Design review of a minibinder against a Geodermatophilaceae PRC-barrel domain-containing protein

The binder covered a surface made mostly of beta strands on its target, a PRC-barrel domain-containing protein from Geodermatophilaceae. Methionine, valine and phenylalanine formed a nonpolar patch there, alongside acidic side chains and arginines. The 83-residue starting design laid its first helix across this surface and added salt bridges from its third.

Target sequence: MTADFWNFRDFRPVSAGDIDLSGFEVMGRDGSIGVVDKATNKVSASYLVVDTGDWRPHHQVILPAFTVERMDSEGRVVFVDRTRKEIEDAPDVTRAEMRAARFKDRLSGYYHGLYDTGL

Starting binder sequence: SEEEERELVYNRGIALVYLKRFYKKKGVMDEETFQRLTAKAQKATVSQLRRLIAILRKGRKAKPNSPEAREVLEEVIRLLESV

Modelled complex:
């Protein structure tokens, strides 16, 4: 199903790779997650770095690109299909790990459990 | 249904973002009104949320503290007052 979380879904007619997502608001299922600090759009290496603002001040989270279910480019909002708690419960990624891009395996394992919901 | 719940969540999220931006940018809504309208939007149907989004999208062009911005606020209040 979603074996590779590190690619954006198809948002026709607009590709996420054609839009600078910096500054977009990020909305989860139950409220605001934060604001995109930067986005990387590379095959199997696409993700958002999100400043979490109100609910985790001075904290950033990594969202695999596949978590983005919908995009409103006119409104500058991305929608992720996870809750704040699910995102908060994800493995922490240190600043050093972010700079070295050493987080995909741990985050893939975590998000696999969320998206592969058994009966 | 999951599809119906998903649509509700999306439309509510969009509506809340646009409502907050309108509140912060147009200067015609006080905080008490913003909080009350936000609470109403949390209870609105998908149809009501879609109408709210349309009103607020059209209202983005209104100048701050203008008659046009006040008209947008009045439309939002009329829509949400029954929720």
């Amino acid at each position: 199903m979603t074996a590779d979380f590190w690619n954006f879904r198809d948002f026709r007619p607009v590709s996420a790779g054609d839009i600078d997502l910096s500054g977009f608001e990020v909305m989860g299922r139950d409220g605001s997650i934060g604001v995109v600090d930067k986005a990387t759009n590379k095959v199997s290496a696409s993700y958002l770095v999100v400043d979490t603002g109100d609910w985790r001040p001075h904290h950033q989270v990594i969202l695999p690109a596949f978590t983005v279910e919908r995009m409103d480019s006119e409104g500058r909002v991305v929608f992720v299909d996870r809750t704040r708690k699910e995102i908060e419960d994800a493995p922490d990624v240190t600043r050093a790990e972010m700079r070295a891009a050493r987080f995909k395996d741990r985050l893939s394992g975590y998000y696999h459990g969320l998206y592969d919901t058994g009966l | 249904s999951e599809e119906e719940e998903r649509e509700l969540v999306y439309n509510r999220g969009i509506a809340l973002v646009y409502l907050k931006r309108f509140y912060k940018k147009k200067g015609v809504m006080d905080e008490e009104t913003f909080q009350r309208l936000t609470a109403k939007a949390q209870k609105a149907t998908v149809s009501q949320l879609r109408r709210l989004i349309a009103i607020l999208r059209k209202g983005r062009k209104a100048k701050p503290n203008s008659p046009e911005a006040r008209e947008v606020l009045e439309e939002v209040i009329r829509l949400l007052e029954s929720v």

All structures were computer models, and the effects on binding were predicted from them rather than measured. Each design was made from, and compared with, the best one so far, called the incumbent. Target residues are identified as such, and all others belong to the binder.

1. Introduced into the starting design, p.Tyr18Asn + p.Lys20Val produced a loss in predicted binding. Both positions lay in helix 1, where Tyr18 had rested against target Gly75 and Lys20 had grazed target Asp54. The variant could not be placed reliably on the target, so its contacts offered no explanation.

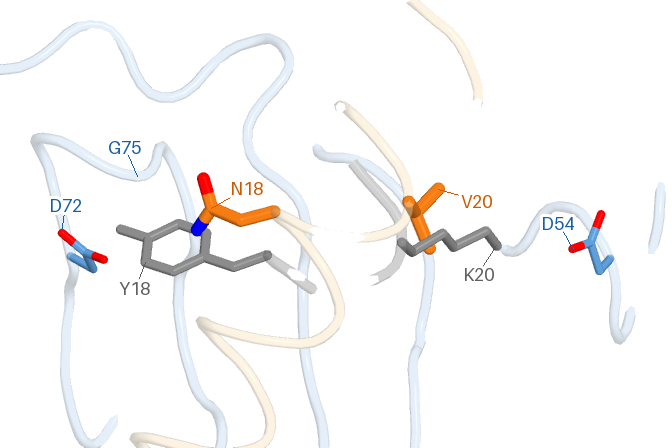
Close-up of p.Tyr18Asn + p.Lys20Val, with old side chains in gray, new ones in orange, and target Asp54, Asp72 and Gly75 in blue. Here and below, any dashes link polar atoms that lie close in one sampled model; the text counts only contacts that most of the models share.

2. Variant p.Val9Arg was predicted to be strongly affinity-enhancing. Val9, in helix 1, had packed against Arg29 in a target loop. Arginine kept that packing and formed a salt bridge to target Glu69, while Arg6 lost its own bridge to that residue. Reaching the carboxylate apparently outweighed the cost of a positive charge near target Arg29. This design became the incumbent.

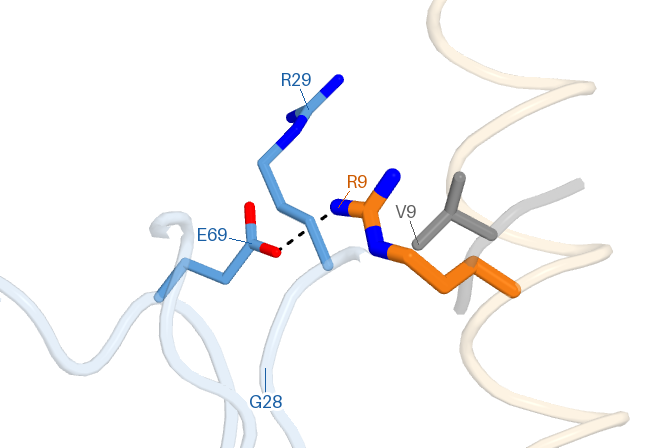
The p.Val9Arg change with target Gly28, Arg29 and Glu69.

3. The p.Gly13Leu variant was dropped, with much weaker predicted binding. Gly13, in helix 1, had only brushed target Met27 and Phe79. Leucine packed against the phenylalanine, but Ile14 lost contact with target Asp72 and Lys20 lost its salt bridge to target Glu25. The added bulk may have shifted the helix, at a cost that new polar contacts from Arg6 and Arg60 did not repay.

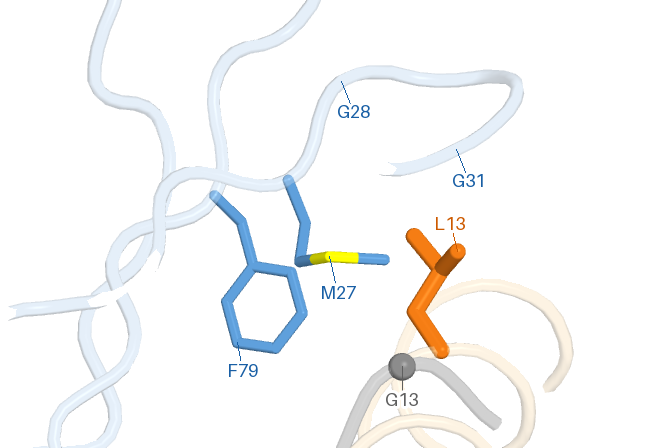
The p.Gly13Leu change with target Met27, Gly28, Gly31 and Phe79.

4. Introducing p.Tyr10Ile + p.Gly13Leu sharply lowered predicted binding. Tyr10, in helix 1, had hydrogen-bonded to target Glu69 and lain against target Glu69, Arg70 and Phe79. An isoleucine side chain could not supply that bond, but with no dependable model of the complex, the cause of the loss remained uncertain.

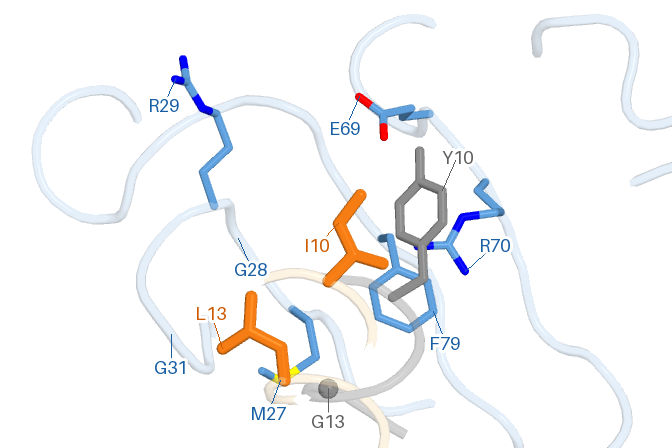
The p.Tyr10Ile + p.Gly13Leu changes with target residues including Met27, Glu69, Arg70 and Phe79.

5. The predicted effect of p.Glu7Phe was that binding got much weaker. Glu7, early in helix 1, had formed a salt bridge with target Arg70. The variant had no reliable placement, although replacing the arginine's acidic partner with an uncharged ring was a plausible cause.

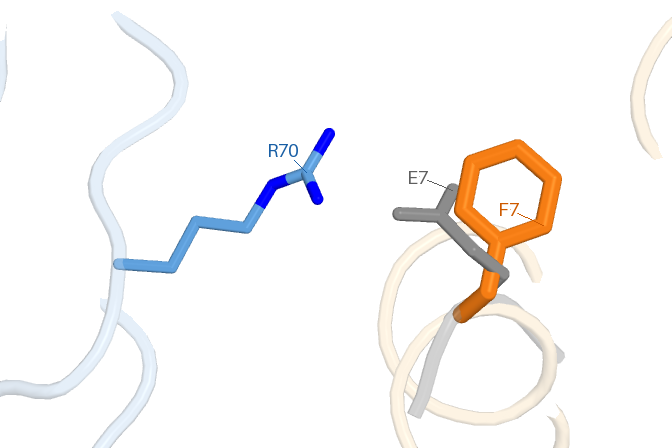
The p.Glu7Phe variant laid onto the incumbent's pose, with target Arg70.

6. Applied to the incumbent, p.Tyr18Trp + p.Arg21Gly + p.Arg57Lys produced a large loss in computed binding. Tyr18 had lightly touched target Glu74 and Gly75, Arg21 in helix 1 had hydrogen-bonded to the backbone of target Gly75, and Arg57 in helix 3 had paired with target Glu74. The new binding geometry was uncertain, and no single change could be blamed.

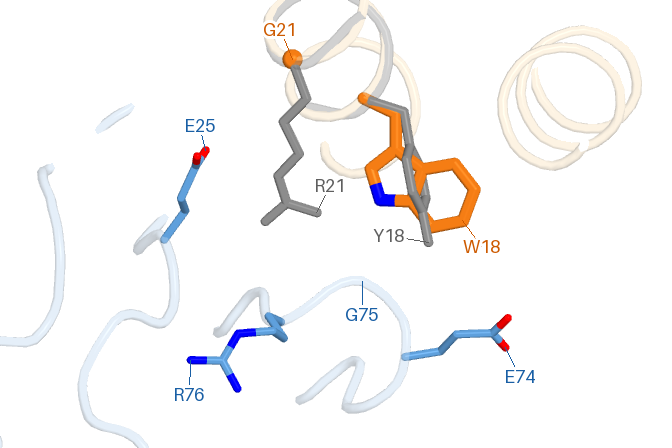
The p.Tyr18Trp + p.Arg21Gly changes laid onto the incumbent's pose, with target Glu25, Glu74, Gly75 and Arg76.

7. Variant p.Gly13Leu + p.Lys20Arg was modelled as affinity-lowering. Leu13 again packed only against target Phe79. Arg20 held the salt bridge to target Glu25 that lysine had lost in design 3, which may explain the milder setback. Tyr18 and Arg60 gained hydrogen bonds to the target backbone, but the incumbent stayed.

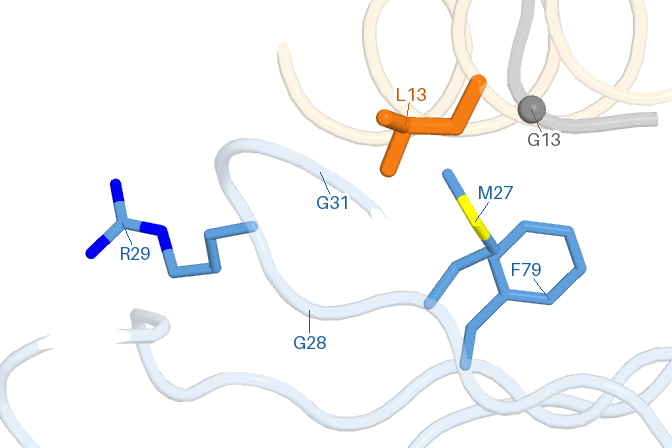
The p.Gly13Leu change with target Met27, Gly28, Arg29, Gly31 and Phe79.

8. The p.Glu7Tyr + p.Arg21Ser + p.Arg57Glu variant was set aside, as it was expected to bind far worse. It removed the charged side chains that had engaged target Arg70, Gly75 and Glu74, respectively. A glutamate at position 57 might also have repelled target Glu74, but no trustworthy arrangement emerged to support this.

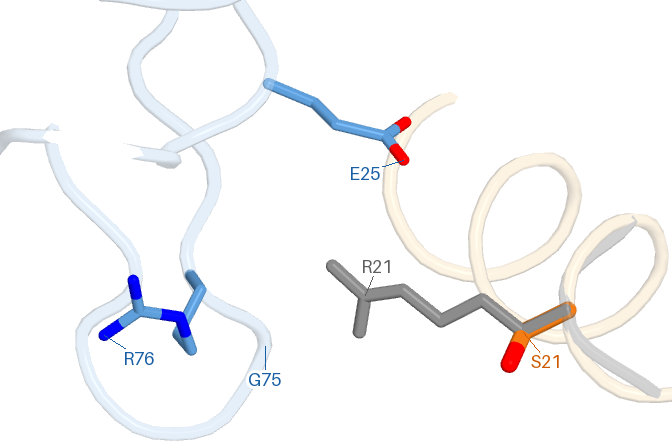
The p.Arg21Ser change laid onto the incumbent's pose, with target Glu25, Gly75 and Arg76.

9. Introducing p.Tyr10Ile alone greatly lowered modelled binding. Isoleucine still touched target Glu69 and Arg70, but lacked the tyrosine's hydrogen bond and its contact with target Phe79. Ile14 also parted from target Asp72, and Val17 and Lys20 from target Glu25. Despite new contacts from Tyr18 and Arg60, the shorter side chain seemed to seat the helix less well in this background.

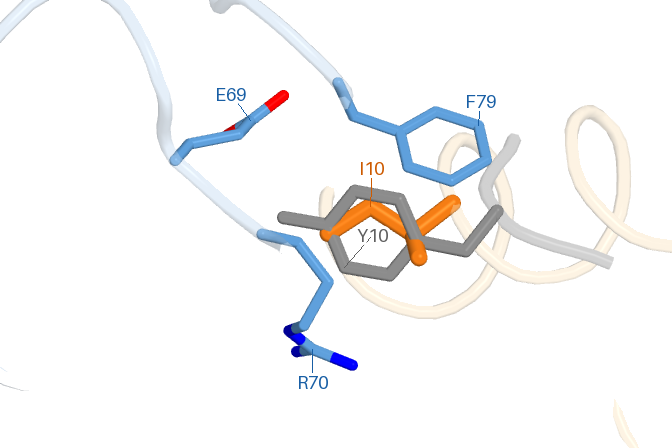
The p.Tyr10Ile change with target Glu69, Arg70 and Phe79.

10. The expected effect of p.Gly13Leu + p.Ile14Leu + p.Lys20Arg was that binding got stronger. Where glycine had made little contact, Leu13 now lay against target Met27, Arg29 and Phe79. Its neighbor Leu14 kept the isoleucine's contacts with target Asp72 and Phe79 and added target Val77, while Arg20 preserved the bridge to target Glu25. Only p.Ile14Leu separated this design from design 7, so it made the difference in this setting. Moving the side-chain branch farther from the backbone probably let the adjacent leucines fit the nonpolar patch together. All three changes were carried forward.

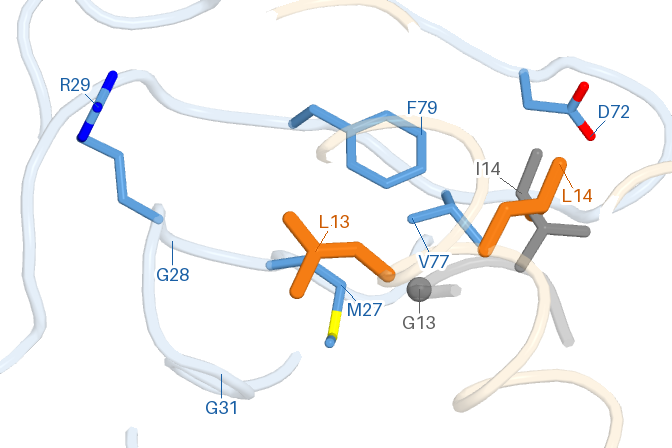
The p.Gly13Leu + p.Ile14Leu changes with target residues including Met27, Arg29, Asp72, Val77 and Phe79.

11. Introduced into the new incumbent, p.Tyr10Ile + p.Arg60Lys produced a gain in predicted binding. Tyr10 had by then lost its hydrogen bond and packed only against target Arg70 and Phe79, whereas Ile10 reached both of these and target Glu69. In helix 3, Lys60 merely grazed target Glu74, with which arginine had formed a salt bridge. The contrast with design 9 suggested that isoleucine fitted better beside the two leucines, although its contribution could not be separated from that of Lys60. Both changes were kept.

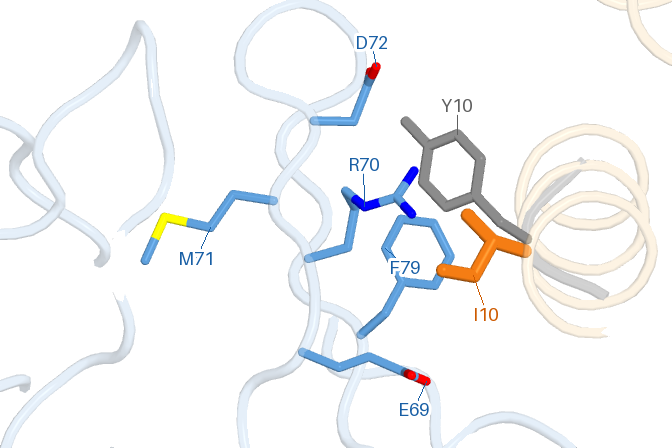
The p.Tyr10Ile change with target Glu69, Arg70, Met71, Asp72 and Phe79.

12. Variant p.Glu7Asp + p.Ile10Trp + p.Arg21Gln was computed to be strongly affinity-lowering. Asp7 retained the bridge to target Arg70, and Trp10 traded contact with target Glu69 for target Met71. Gln21 kept the hydrogen bond to target Gly75 but gave up the arginine's salt bridge to target Glu25. Although Tyr18 and Lys60 gained contacts, Arg9 lost its bridge to target Glu69, and Leu13 and Val17 lost some packing. The bulky ring, the missing charge or the shorter acid could each have contributed.

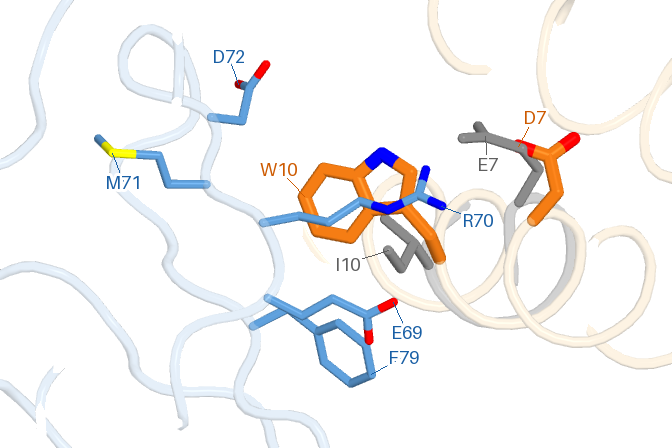
The p.Glu7Asp + p.Ile10Trp changes with target Glu69, Arg70, Met71, Asp72 and Phe79.

13. The p.Arg9Asn variant was dropped, with far poorer predicted binding. Short, neutral asparagine made no salt bridge to target Glu69 and scarcely reached target Arg29, against which the arginine had packed. Together with design 2, this suggested that position 9 benefited from length and positive charge.

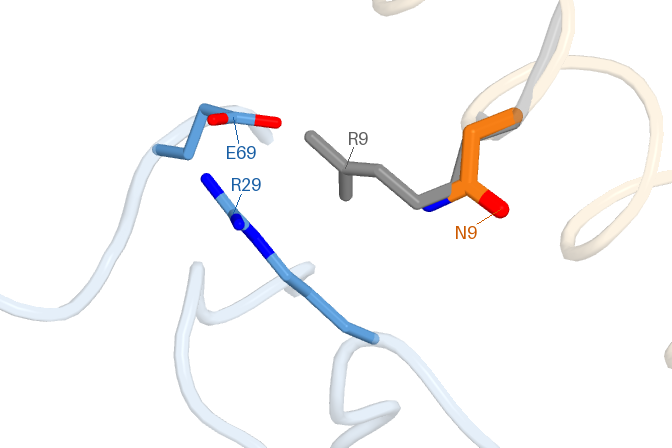
The p.Arg9Asn change with target Arg29 and Glu69.

14. Introducing p.Leu13Phe + p.Arg78Glu steeply lowered computed binding. Phe13 retained the leucine's contacts with target Met27 and Phe79 but lost target Arg29, and Val17 moved from target Glu25 and Met27 to target Val77. The rigid ring may have displaced the helix. Position 78, in helix 4, had no consistent target contact before or after, but an indirect effect of its charge reversal could not be excluded.

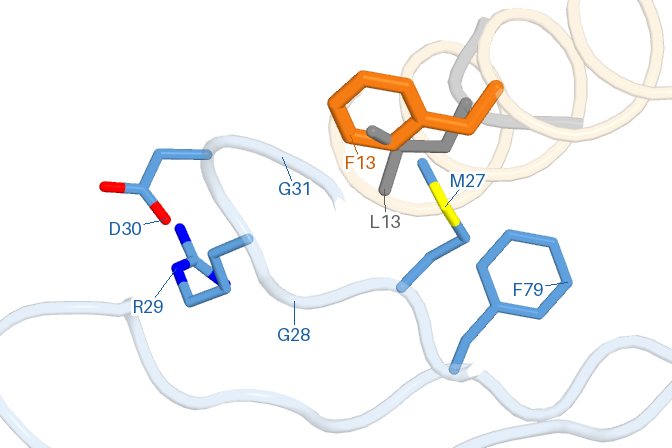
The p.Leu13Phe change with target residues including Met27, Arg29 and Phe79.

15. The modelled effect of p.Arg6Glu + p.Glu7Asn + p.Tyr18His was that binding got far weaker. At position 6 in helix 1, a salt bridge to target Glu69 gave way to two neighboring negative charges. Asn7 lost the pairing with target Arg70, and His18 lost the tyrosine's packing and hydrogen bond at target Gly75. The bridge from Arg57 to target Glu74 also disappeared. These losses probably acted together, and none was isolated.

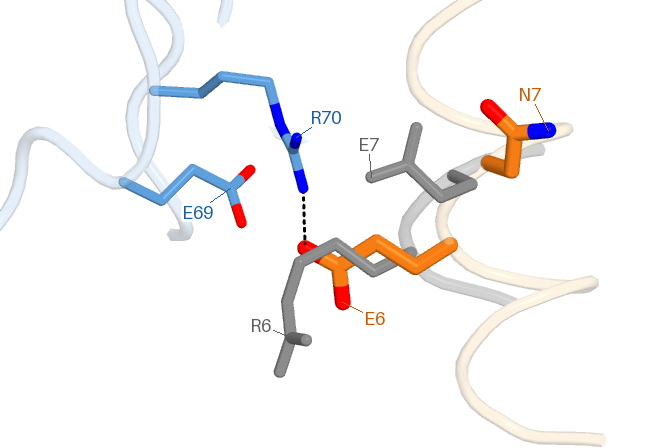
The p.Arg6Glu + p.Glu7Asn changes with target Glu69 and Arg70.

16. Made in the incumbent, the reversion p.Leu14Ile produced a large loss in predicted binding. Ile14 kept target Phe79 but lost target Asp72 and Val77. Ile10 also came away from target Phe79, and Leu13 from target Met27 and Arg29, although Tyr18 gained a hydrogen bond to target Asp72. As in designs 7 and 10, the shape at position 14 appeared to govern how well its neighbors packed.

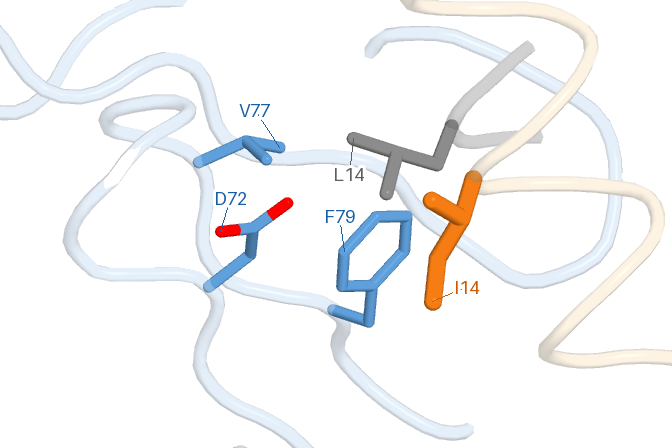
The p.Leu14Ile change with target Asp72, Val77 and Phe79.

Design 11 was the best overall, carrying p.Val9Arg + p.Tyr10Ile + p.Gly13Leu + p.Ile14Leu + p.Lys20Arg + p.Arg60Lys. It was predicted to bind far better than the starting design, and its interface was modelled with confidence.

Final binder sequence: SEEEERELRINRLLALVYLRRFYKKKGVMDEETFQRLTAKAQKATVSQLRRLIAILRKGKKAKPNSPEAREVLEEVIRLLESV

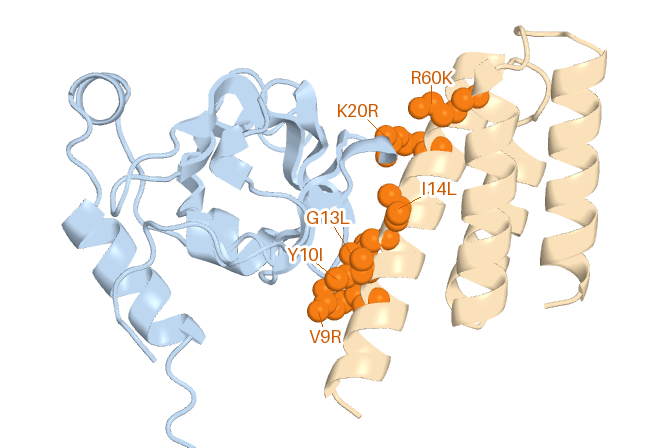
The whole final complex, with the target in pale blue, the binder in pale orange and the side chains that differ from the start as orange spheres.

The predictions favored an aliphatic cluster on helix 1, with Ile10, Leu13, Leu14 and Val17 covering target Met27, Val77 and Phe79. These choices depended on context. Leu13 fared well only alongside Leu14, and Ile10 only in a design that also carried both leucines, Arg20 and Lys60.

Around that cluster, the predictions favored complementary charges. The clearest case was Arg9, which reached target Glu69 while packing against target Arg29. The best design also paired Arg6 with target Glu69, Glu7 with target Arg70, Arg20 and Arg21 with target Glu25, and Arg57 with target Asp72 and Glu74. Tyr18 and Arg21 hydrogen-bonded to the backbone of target Gly75.

Single changes argued against a short neutral residue at position 9, phenylalanine at 7, and beta-branched isoleucine at 14 beside Leu13. The predictions also disfavored designs with Trp10, Phe13, an acid at 6 or 57, or replacements for Tyr18 or Arg21, although those were tested only in combination with other changes.